Round by Round: A Minibinder Against a PIN Domain-Containing Protein

An arginine stands out at this site on the target, because three side chains from the binder's first helix all reach it. The target is a PIN domain-containing protein from Acetobacteraceae, and PIN domains are best known from enzymes that cut RNA. Everything below, structures and outcomes alike, is computed by a structure prediction model, and no experiment has checked it.

Target sequence: MRIIISDTSALIDLRKAVLLEALLRLPYEVQVPDLLYEDELLSIPTIEKRALRRQGLRVIGLSGALIDRAVALGRENPALRLYDCSAWALAEVTEDCILLTGDGRLRAAAGSAIEVHGVLWAFDEIQRHRTASVAALRAALVVWSEDATVWLPEGEIRARQRRLGGRG

Starting binder sequence, 69 residues: MSDADENFEYLREWIEEEIKKLSPKIQEEFRQELNEVVREYKNGGNGSRVLIELLKLLRKYKREERRAR

Folding the sequences together gives this model.
């Protein structure tokens, strides 16, 4: 089973679209560094965080060596936050993983060595594996199209809306 | 400055920026404990362990801020 390592941006966007549970039902092991999960996702209620773990979200404690690596990546890439670099450091030591991020700067920095995907890829996997209903997928696209804080290409959202409504 | 020193300074500065987002009371309490960790590092403490201690300290005060709200 392949491993998905997610950063904060991807988790937040999927949460906004009510697709986090559907992500966790995919045939992937979903991991997040403990630094990200504990420190950056403070807006998520503790009971919800516990529910995500019960649903399979793996919170990975970083060793001192991985923390050193994340710090080094941050020093070398000042446009990235340490949280992003912790996900990157974890991905570097995880064979055949997918780094799930909505951050184009992280994609540009890590993408030559690591398979990087965004939340629209996750959407497509959820659709393909049917871990969310068509109604839920349609609602997710509406949420993303209406949220100014979600940075997704409008054309890519519309293409998926057409695909889901292509019954006619 | 050694690579270990550069990593320590980077993380300390990064943590200080994160703490500025919290209440003034939490910032004051954090500062006192941060000074102890800095002192330990300067007295030859293990570099990787000190980085872990810095992150644990940040996590402690982020949790404390959440409880206070």
């Amino acid at each position: 089973m392949r491993i998905i390592i997610s950063d904060t941006s991807a988790l937040i966007d999927l949460r906004k679209a009510v697709l986090l549970e559907a992500l966790l039902r995919l045939p992937y092991e979903v991991q997040v560094p403990d630094l990200l999960y504990e420190d950056e996702l403070l807006s998520i209620p503790t009971i919800e965080k516990r529910a995500l773990r019960r649903q399979g979200l793996r919170v990975i404690g970083l060793s001192g060596a991985l923390i050193d690596r994340a710090v080094a990546l941050g020093r070398e890439n000042p446009a990235l936050r340490l949280y992003d670099c912790s996900a990157w450091a974890l991905a570097e030591v995880t064979e055949d993983c997918i780094l799930l991020t909505g951050d184009g700067r992280l994609r540009a920095a890590a993408g030559s060595a690591i398979e990087v995907h965004g939340v629209l890829w996750a959407f497509d996997e959820i659709q393909r594996h049917r871990t969310a209903s068509v109604a839920a997928l349609r609602a997710a696209l509406v949420v993303w199209s209406e949220d100014a804080t979600v940075w997704l290409p409008e054309g890519e959202i519309r293409a998926r809306q057409r695909r889901l409504g292509g019954r006619g | 400055m050694s690579d270990a020193d550069e990593n320590f300074e980077y993380l300390r500065e990064w943590i200080e920026e994160e703490i500025k987002k919290l209440s003034p009371k939490i910032q004051e309490e954090f500062r006192q404990e941060l000074n102890e960790v800095v002192r330990e590092y300067k007295n030859g403490g293990n570099g990787s362990r000190v980085l872990i201690e810095l992150l644990k300290l940040l996590r402690k005060y982020k949790r404390e801020e959440r409880r206070a709200r």

That arginine is the target's R75. In the starting design, the binder's helix 1 meets it through E6, N7 and Y10, while L11 packs on the target's V71 and W14 on its L82 and Y83. The binder's helix 3 lies along the target's G64, I67 and D68, then continues past L35, E38, D39 and L42. Each round makes one or two swaps in the binder and compares the variant with the baseline, the best design so far.

1. Y10 sits in helix 1 and packs on the target's V71, G74 and R75. Does the Y10L variant show enhanced predicted affinity over the baseline?
Result: No, diminished in the prediction. The model does not settle on a pose, so no new contacts can be read. Leucine is greasy but has no aromatic ring, which may be what this spot misses. The baseline stays.

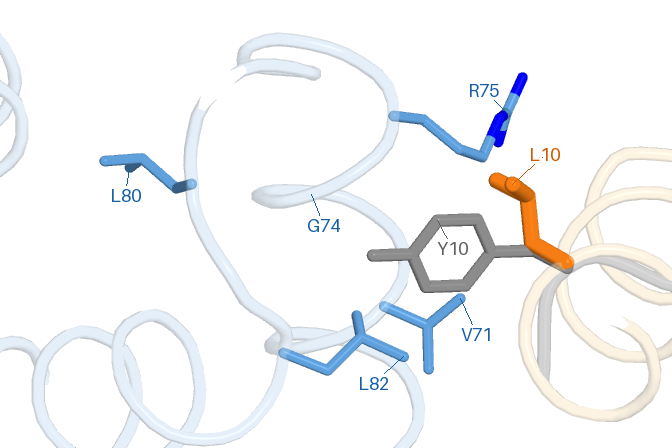
Close-up of Y10L, with the old side chain gray, the new one orange and the target's V71, G74, R75, L80 and L82 blue. Dashes in these pictures mark polar contacts in a single prediction; the text counts only contacts that most of the models share.

2. Y10 packs as before, and S48, near the start of helix 3, hydrogen-bonds to the target's D68. Tell me what Y10Q and S48H together do to predicted affinity for the target.
Result: They lower it, by a large margin. The pose is too uncertain to show what either new side chain touches. Glutamine is polar and lacks a ring, a likely poor fit beside V71, but the two swaps cannot be separated. The baseline stays.

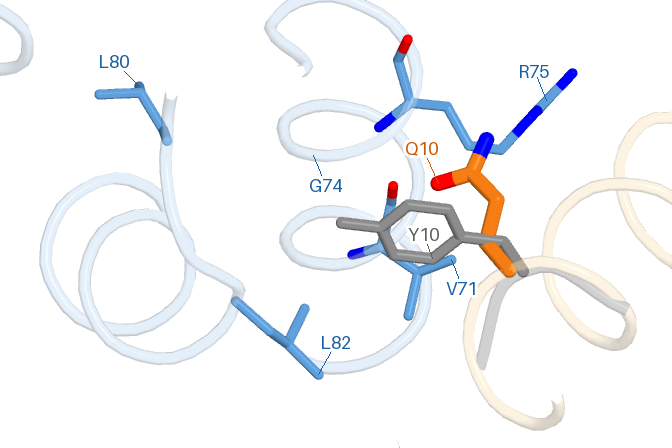
Close-up of Y10Q, laid onto the earlier design's pose, with the target's V71, G74, R75, L80 and L82.

3. E6, in helix 1, packs on the target's R75 and forms a salt bridge with it. Is the effect of E6K on predicted affinity positive, negative or null?
Result: Positive, by a plain margin. K6 still packs on R75, but the salt bridge is gone, and so is one between the binder's R59 and the target's D39. The contacts do not explain the gain, since lysine and arginine carry like charges. E6K joins the baseline.

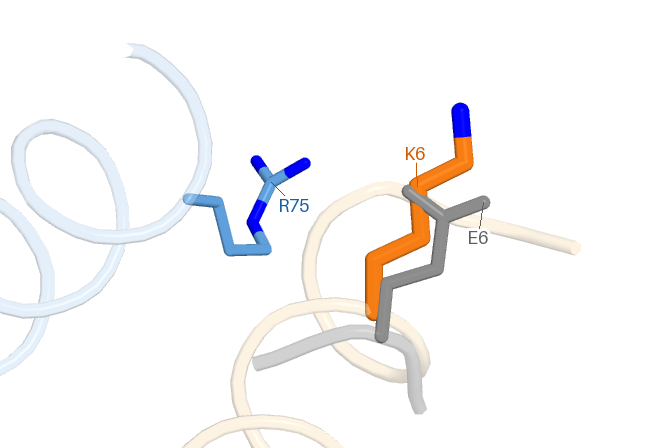
Close-up of E6K beside the target's R75.

4. In helix 3, I52 packs on the target's G64 and I67, and R66 packs on its L42. We would like to know whether the variant with I52L and R66Y should be considered a predicted downgrade from the baseline.
Result: No, essentially a lateral move. L52 keeps I67 but loses G64, while Y66 packs on L42 and S43 and hydrogen-bonds to the backbone of L42. The added contacts bring no predicted benefit, perhaps because others, such as S48 on G64, are lost. The baseline stays.

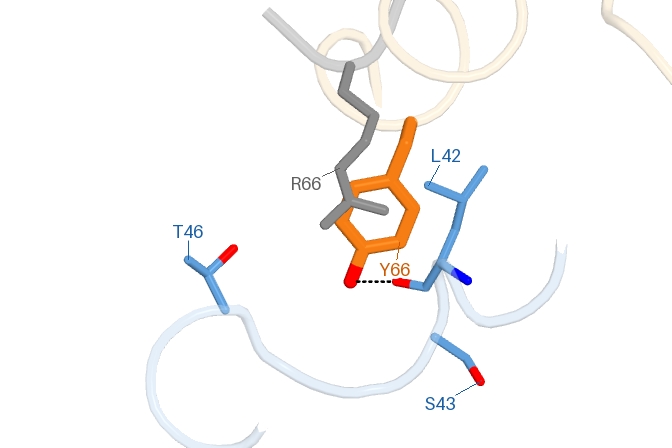
Close-up of R66Y with the target's L42, S43 and T46.

5. W14, in helix 1, packs on the target's L82 and Y83; L58, in helix 3, makes only slight contact with its D39. Is predicted binding enhanced by the variant with W14Y and L58R?
Result: No, essentially unaltered. Y14 packs on L82 and hydrogen-bonds to its backbone, but no longer packs on Y83. R58 gains a salt bridge with the target's E40 and both packs on and hydrogen-bonds to Y83. Tyrosine is still aromatic, which may soften the loss of tryptophan, though the pair hides each swap's share. The baseline stays.

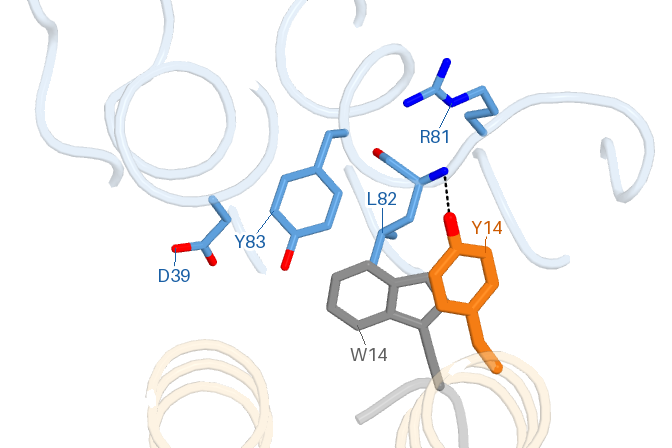
Close-up of W14Y with the target's D39, R81, L82 and Y83.

6. Y10 is back, packing on the target's V71, G74 and R75. Does the Y10F variant, which removes only the hydroxyl, show enhanced predicted affinity over the baseline?
Result: No, comparable. F10 packs on the same three target residues, and the binder's R59 regains its salt bridge with D39. The ring seems to matter here more than the hydroxyl. The baseline stays.

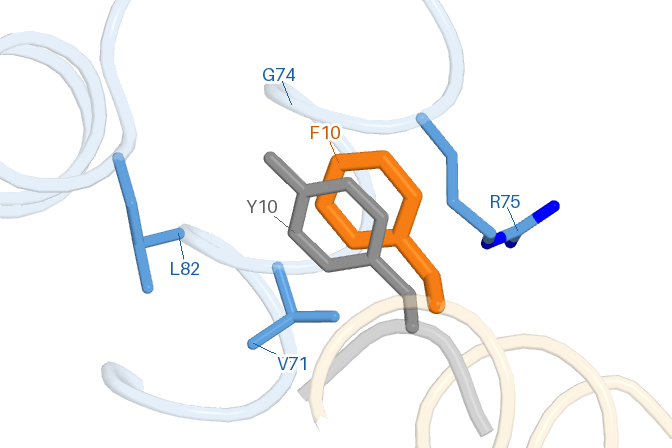
Close-up of Y10F with the target's V71, G74, R75 and L82.

7. Y10 packs as in the last round, while S48 now packs on the target's G64. Tell me what Y10E and S48Q together do to predicted affinity.
Result: They lower it, and by a large margin. No trustworthy pose emerges, so the new contacts stay unknown. Glutamate swaps the aromatic ring for a charge, which probably suits V71 badly, although S48Q may share the blame. The baseline stays.

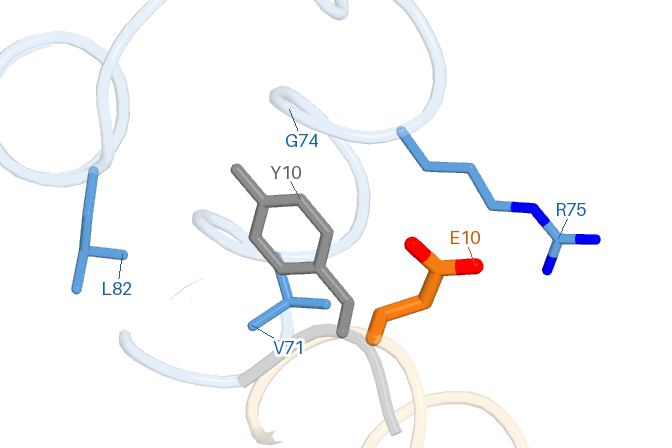
Close-up of Y10E with the target's V71, G74, R75 and L82.

8. L55, in the middle of helix 3, packs on the target's L35 and I67, and R66 packs on its L42. Is the effect of L55D with R66Y on predicted affinity positive, negative or null?
Result: Negative, and strongly so. D55 and Y66 keep only faint contact with those residues, the binder's L51 comes off I67, and R63 loses its salt bridge with the target's E38. A charged aspartate probably sits poorly between two greasy residues. R66Y came through round 4 without a predicted loss, so L55D is the likelier cause, though not an isolated one. The baseline stays.

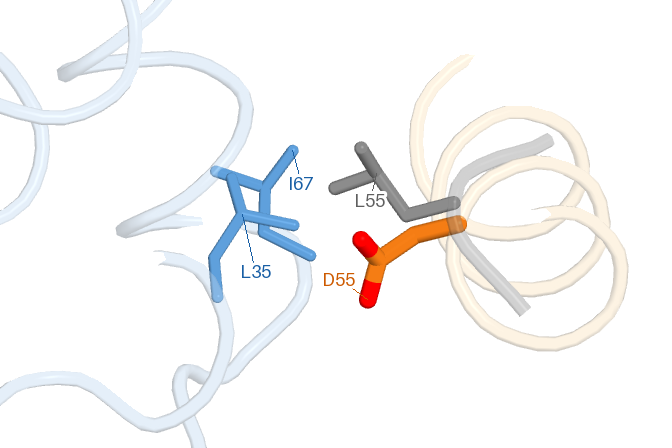
Close-up of L55D with the target's L35 and I67.

9. N7, in helix 1, packs on the target's V71 and hydrogen-bonds to R75 and to the backbone of D68. Should the N7M variant be considered a predicted downgrade from the baseline?
Result: Yes, a downgrade, and a large one. The model gives no reliable placement for M7. Methionine is nonpolar and cannot replace asparagine's hydrogen bonds, which likely accounts for much of the drop. The baseline stays.

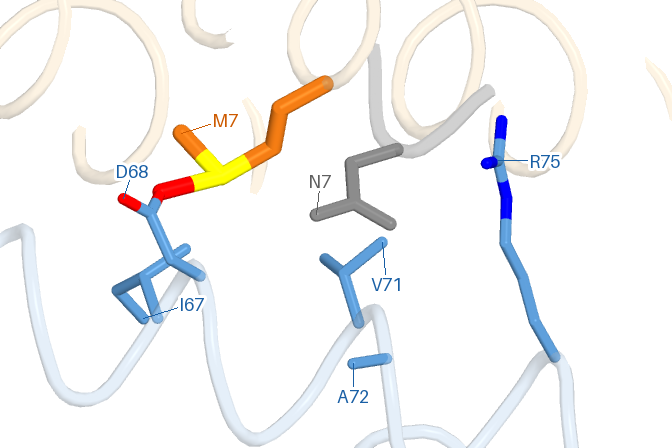
Close-up of N7M with the target's I67, D68, V71, A72 and R75.

10. L11, in helix 1, packs on the target's V71, and R66, in helix 3, packs on its L42. Is predicted binding enhanced by the variant with L11W and R66N?
Result: No, it is far diminished. The predicted pose is too unsure to read contacts from. Tryptophan is much larger than leucine and may not fit against V71, but R66N changed too, so neither swap can be singled out. The baseline stays.

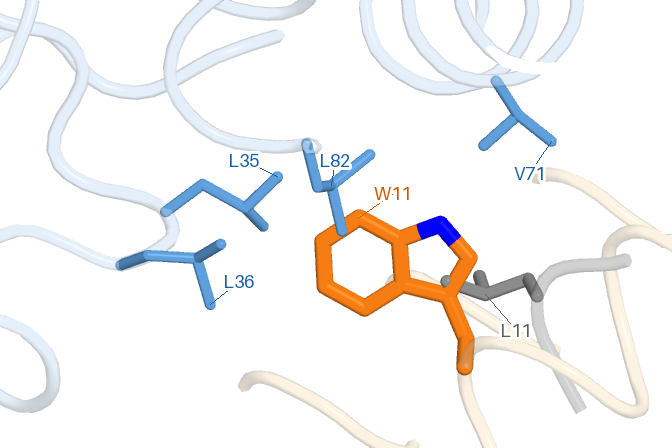
Close-up of L11W with the target's L35, L36, V71 and L82.

11. K6, carried forward from round 3, packs on the target's R75. Does the K6L variant show enhanced predicted affinity over the baseline?
Result: No, comparable. L6 also packs on R75, and the binder's R59 again pairs with D39. A positive charge at position 6 therefore seems unnecessary, and packing alone may be enough. The baseline stays.

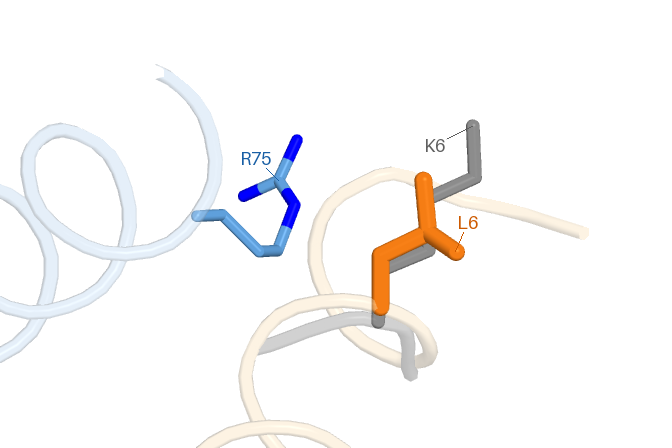
Close-up of K6L beside the target's R75.

12. S48 packs on the target's G64, and I52, one turn along helix 3, packs on G64 and I67. Tell me what S48K and I52L together do to predicted affinity.
Result: They raise it, by a plain margin. K48 packs on G64, A65 and D68, while L52 keeps only I67. N7 gains packing on the target's A72, but L51 loses I67 and R59 loses E38. Lysine's positive charge may suit acidic D68, though the pair leaves the credit shared. Both swaps join the baseline.

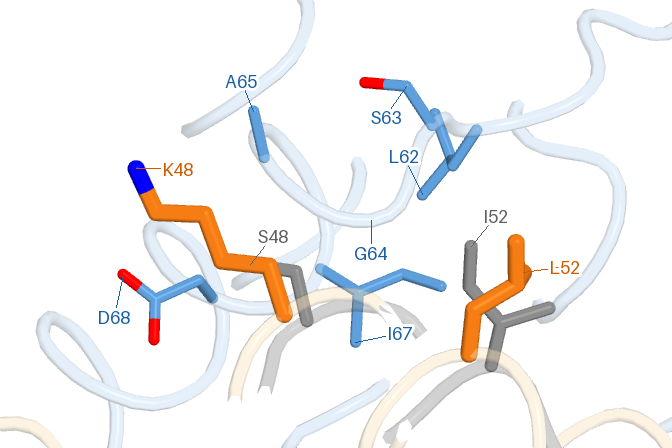
Close-up of S48K and I52L with the target's L62, S63, G64, A65, I67 and D68.

13. K42, at the end of helix 2, has no steady contact with the target; K48 packs on its G64, A65 and D68. Is the effect of K42E with K48P on predicted affinity positive, negative or null?
Result: Positive, by a plain margin. E42 still makes no steady contact, and P48 packs on G64 and D68 but gives up A65. The contacts do not explain the gain, and the pair alone cannot say which swap brings it. Both join the baseline.

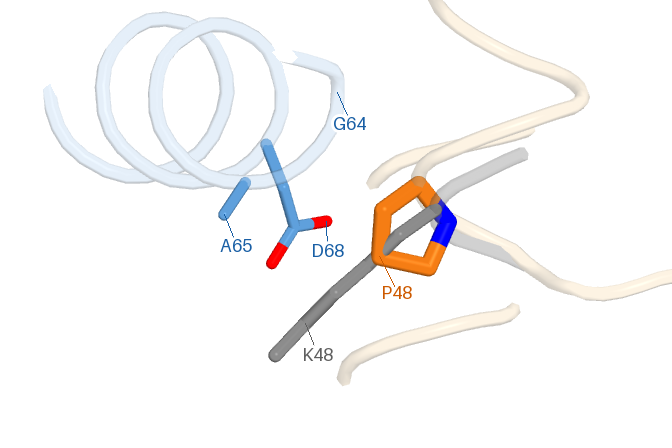
Close-up of K48P with the target's G64, A65 and D68.

14. P48 packs on the target's G64 and D68, and R66 packs on its L42. Should the variant with P48K and R66Y be considered a predicted downgrade from the baseline?
Result: Yes, a downgrade, by a plain margin. K48 regains A65 and the binder's R59 regains D39, yet Y66 only grazes L42 and S43. The extra contacts do not offset the drop, and the pair does not show which swap causes it. The baseline stays.

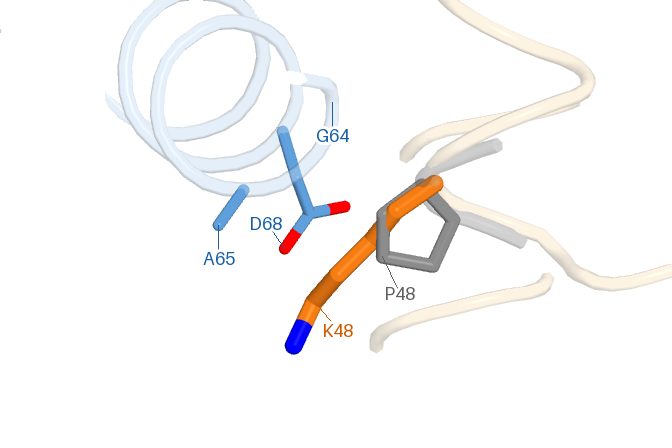
Close-up of P48K with the target's G64, A65 and D68.

15. P48 packs on the target's G64 and D68, and this time it changes alone. Is predicted binding enhanced by the P48K variant?
Result: No, diminished, by a plain margin. K48 again reaches G64, A65 and D68, and R59 packs on the target's E38. This isolates position 48: proline is favored over lysine in this baseline, for reasons the contacts do not show. The baseline stays.

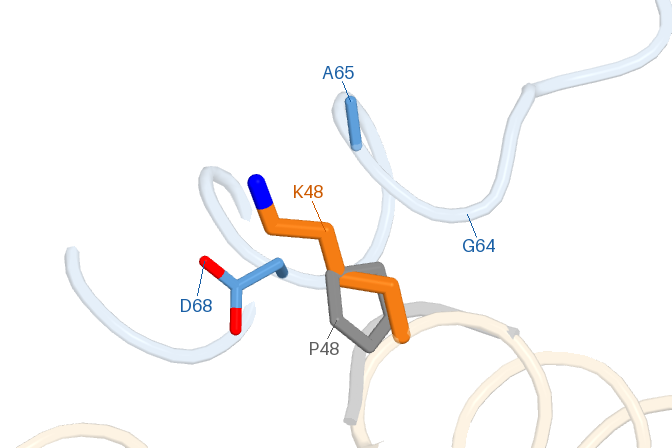
Close-up of P48K, changed alone, with the target's G64, A65 and D68.

16. L58, in helix 3, has no steady contact with the target in this baseline. Does the L58F variant show enhanced predicted affinity over it?
Result: No, comparable. F58 lightly brushes the target's D39 and Y83, while the binder's R63 loses its salt bridge with E38. The larger ring adds little contact, which may be why little changes. The baseline stays.

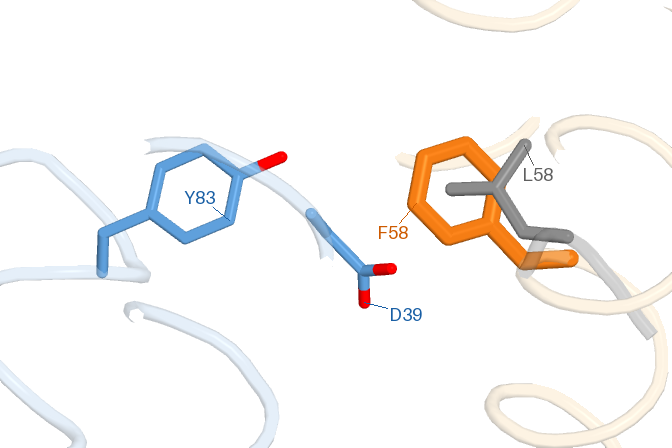
Close-up of L58F with the target's D39 and Y83.

17. P48 packs on the target's G64 and D68, and L51, also in helix 3, packs on I67 and D68. Tell me what P48K and L51Q together do to predicted affinity.
Result: They lower it, by a plain margin. K48 packs on G64, A65 and D68, and Q51 trades its packing for a hydrogen bond to D68. P48K alone already gives a predicted drop, so the share due to L51Q stays unknown. The baseline stays.

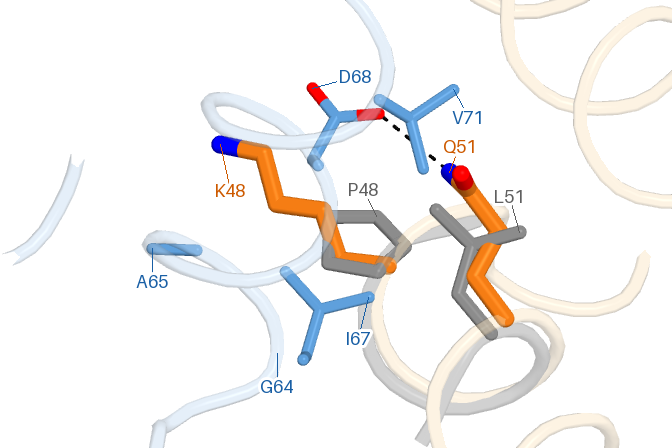
Close-up of P48K and L51Q with the target's G64, A65, I67, D68 and V71.

18. Y10 packs on the target's V71, G74 and R75, and P48 on its G64 and D68. Is the effect of Y10F with P48K on predicted affinity positive, negative or null?
Result: Negative, by a plain margin. F10 keeps all three of tyrosine's contacts, and K48 adds A65. Since Y10F was neutral in round 6 and P48K costly in round 15, the lysine probably accounts for the drop. The baseline stays.

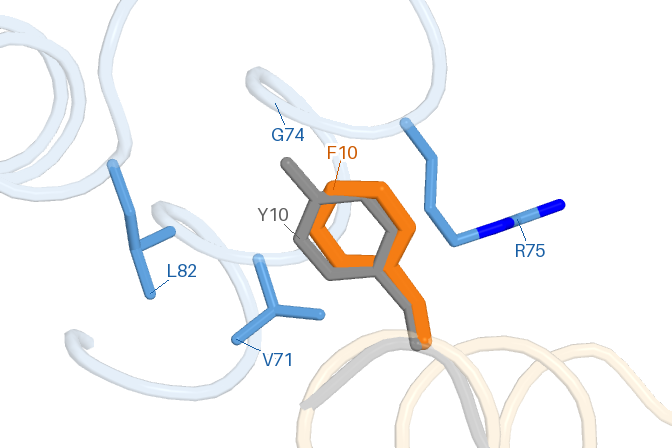
Close-up of Y10F with the target's V71, G74, R75 and L82.

The baseline from round 13 is therefore the best design overall. It carries E6K, K42E, S48P and I52L, and it is predicted to be far better than the start.

Final binder sequence: MSDADKNFEYLREWIEEEIKKLSPKIQEEFRQELNEVVREYENGGNGPRVLLELLKLLRKYKREERRAR

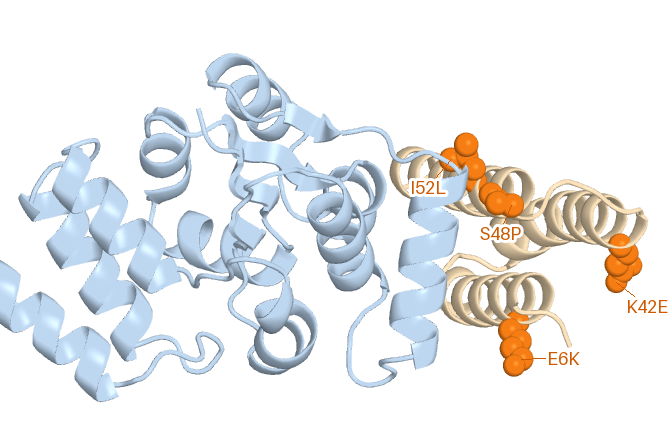
The whole final complex, with the target pale blue, the binder pale orange and the side chains that differ from the start as orange spheres.

What does this target want from a binder? The predictions favor two helices, each with its own task. On helix 1, position 10 needs an aromatic ring against the target's V71, G74 and R75: tyrosine and phenylalanine serve equally, leucine is worse, and the glutamine and glutamate variants fall furthest, though each came with a change at position 48. Position 7 wants a polar asparagine that can hydrogen-bond to D68 and R75, not a greasy methionine. Position 6 favors lysine over glutamate, and leucine does as well as lysine, so a salt bridge to R75 is not required. Leucine at 11 and an aromatic residue at 14 are sensible choices, on thinner evidence.

On helix 3, position 48 favors proline over lysine, even though lysine touches more of the target. Position 55 should stay greasy against L35 and I67, since aspartate there probably does serious harm. Leucine at 52 is well tolerated, and leucine at 51 is a safe choice whose replacement was never tested alone. Positions 58 and 66 look more forgiving, though most changes there came in pairs.

Avoid charge or polarity where the target is greasy, and do not trade away N7's hydrogen bonds. Be wary, too, of counting contacts: several variants gained them with no predicted improvement.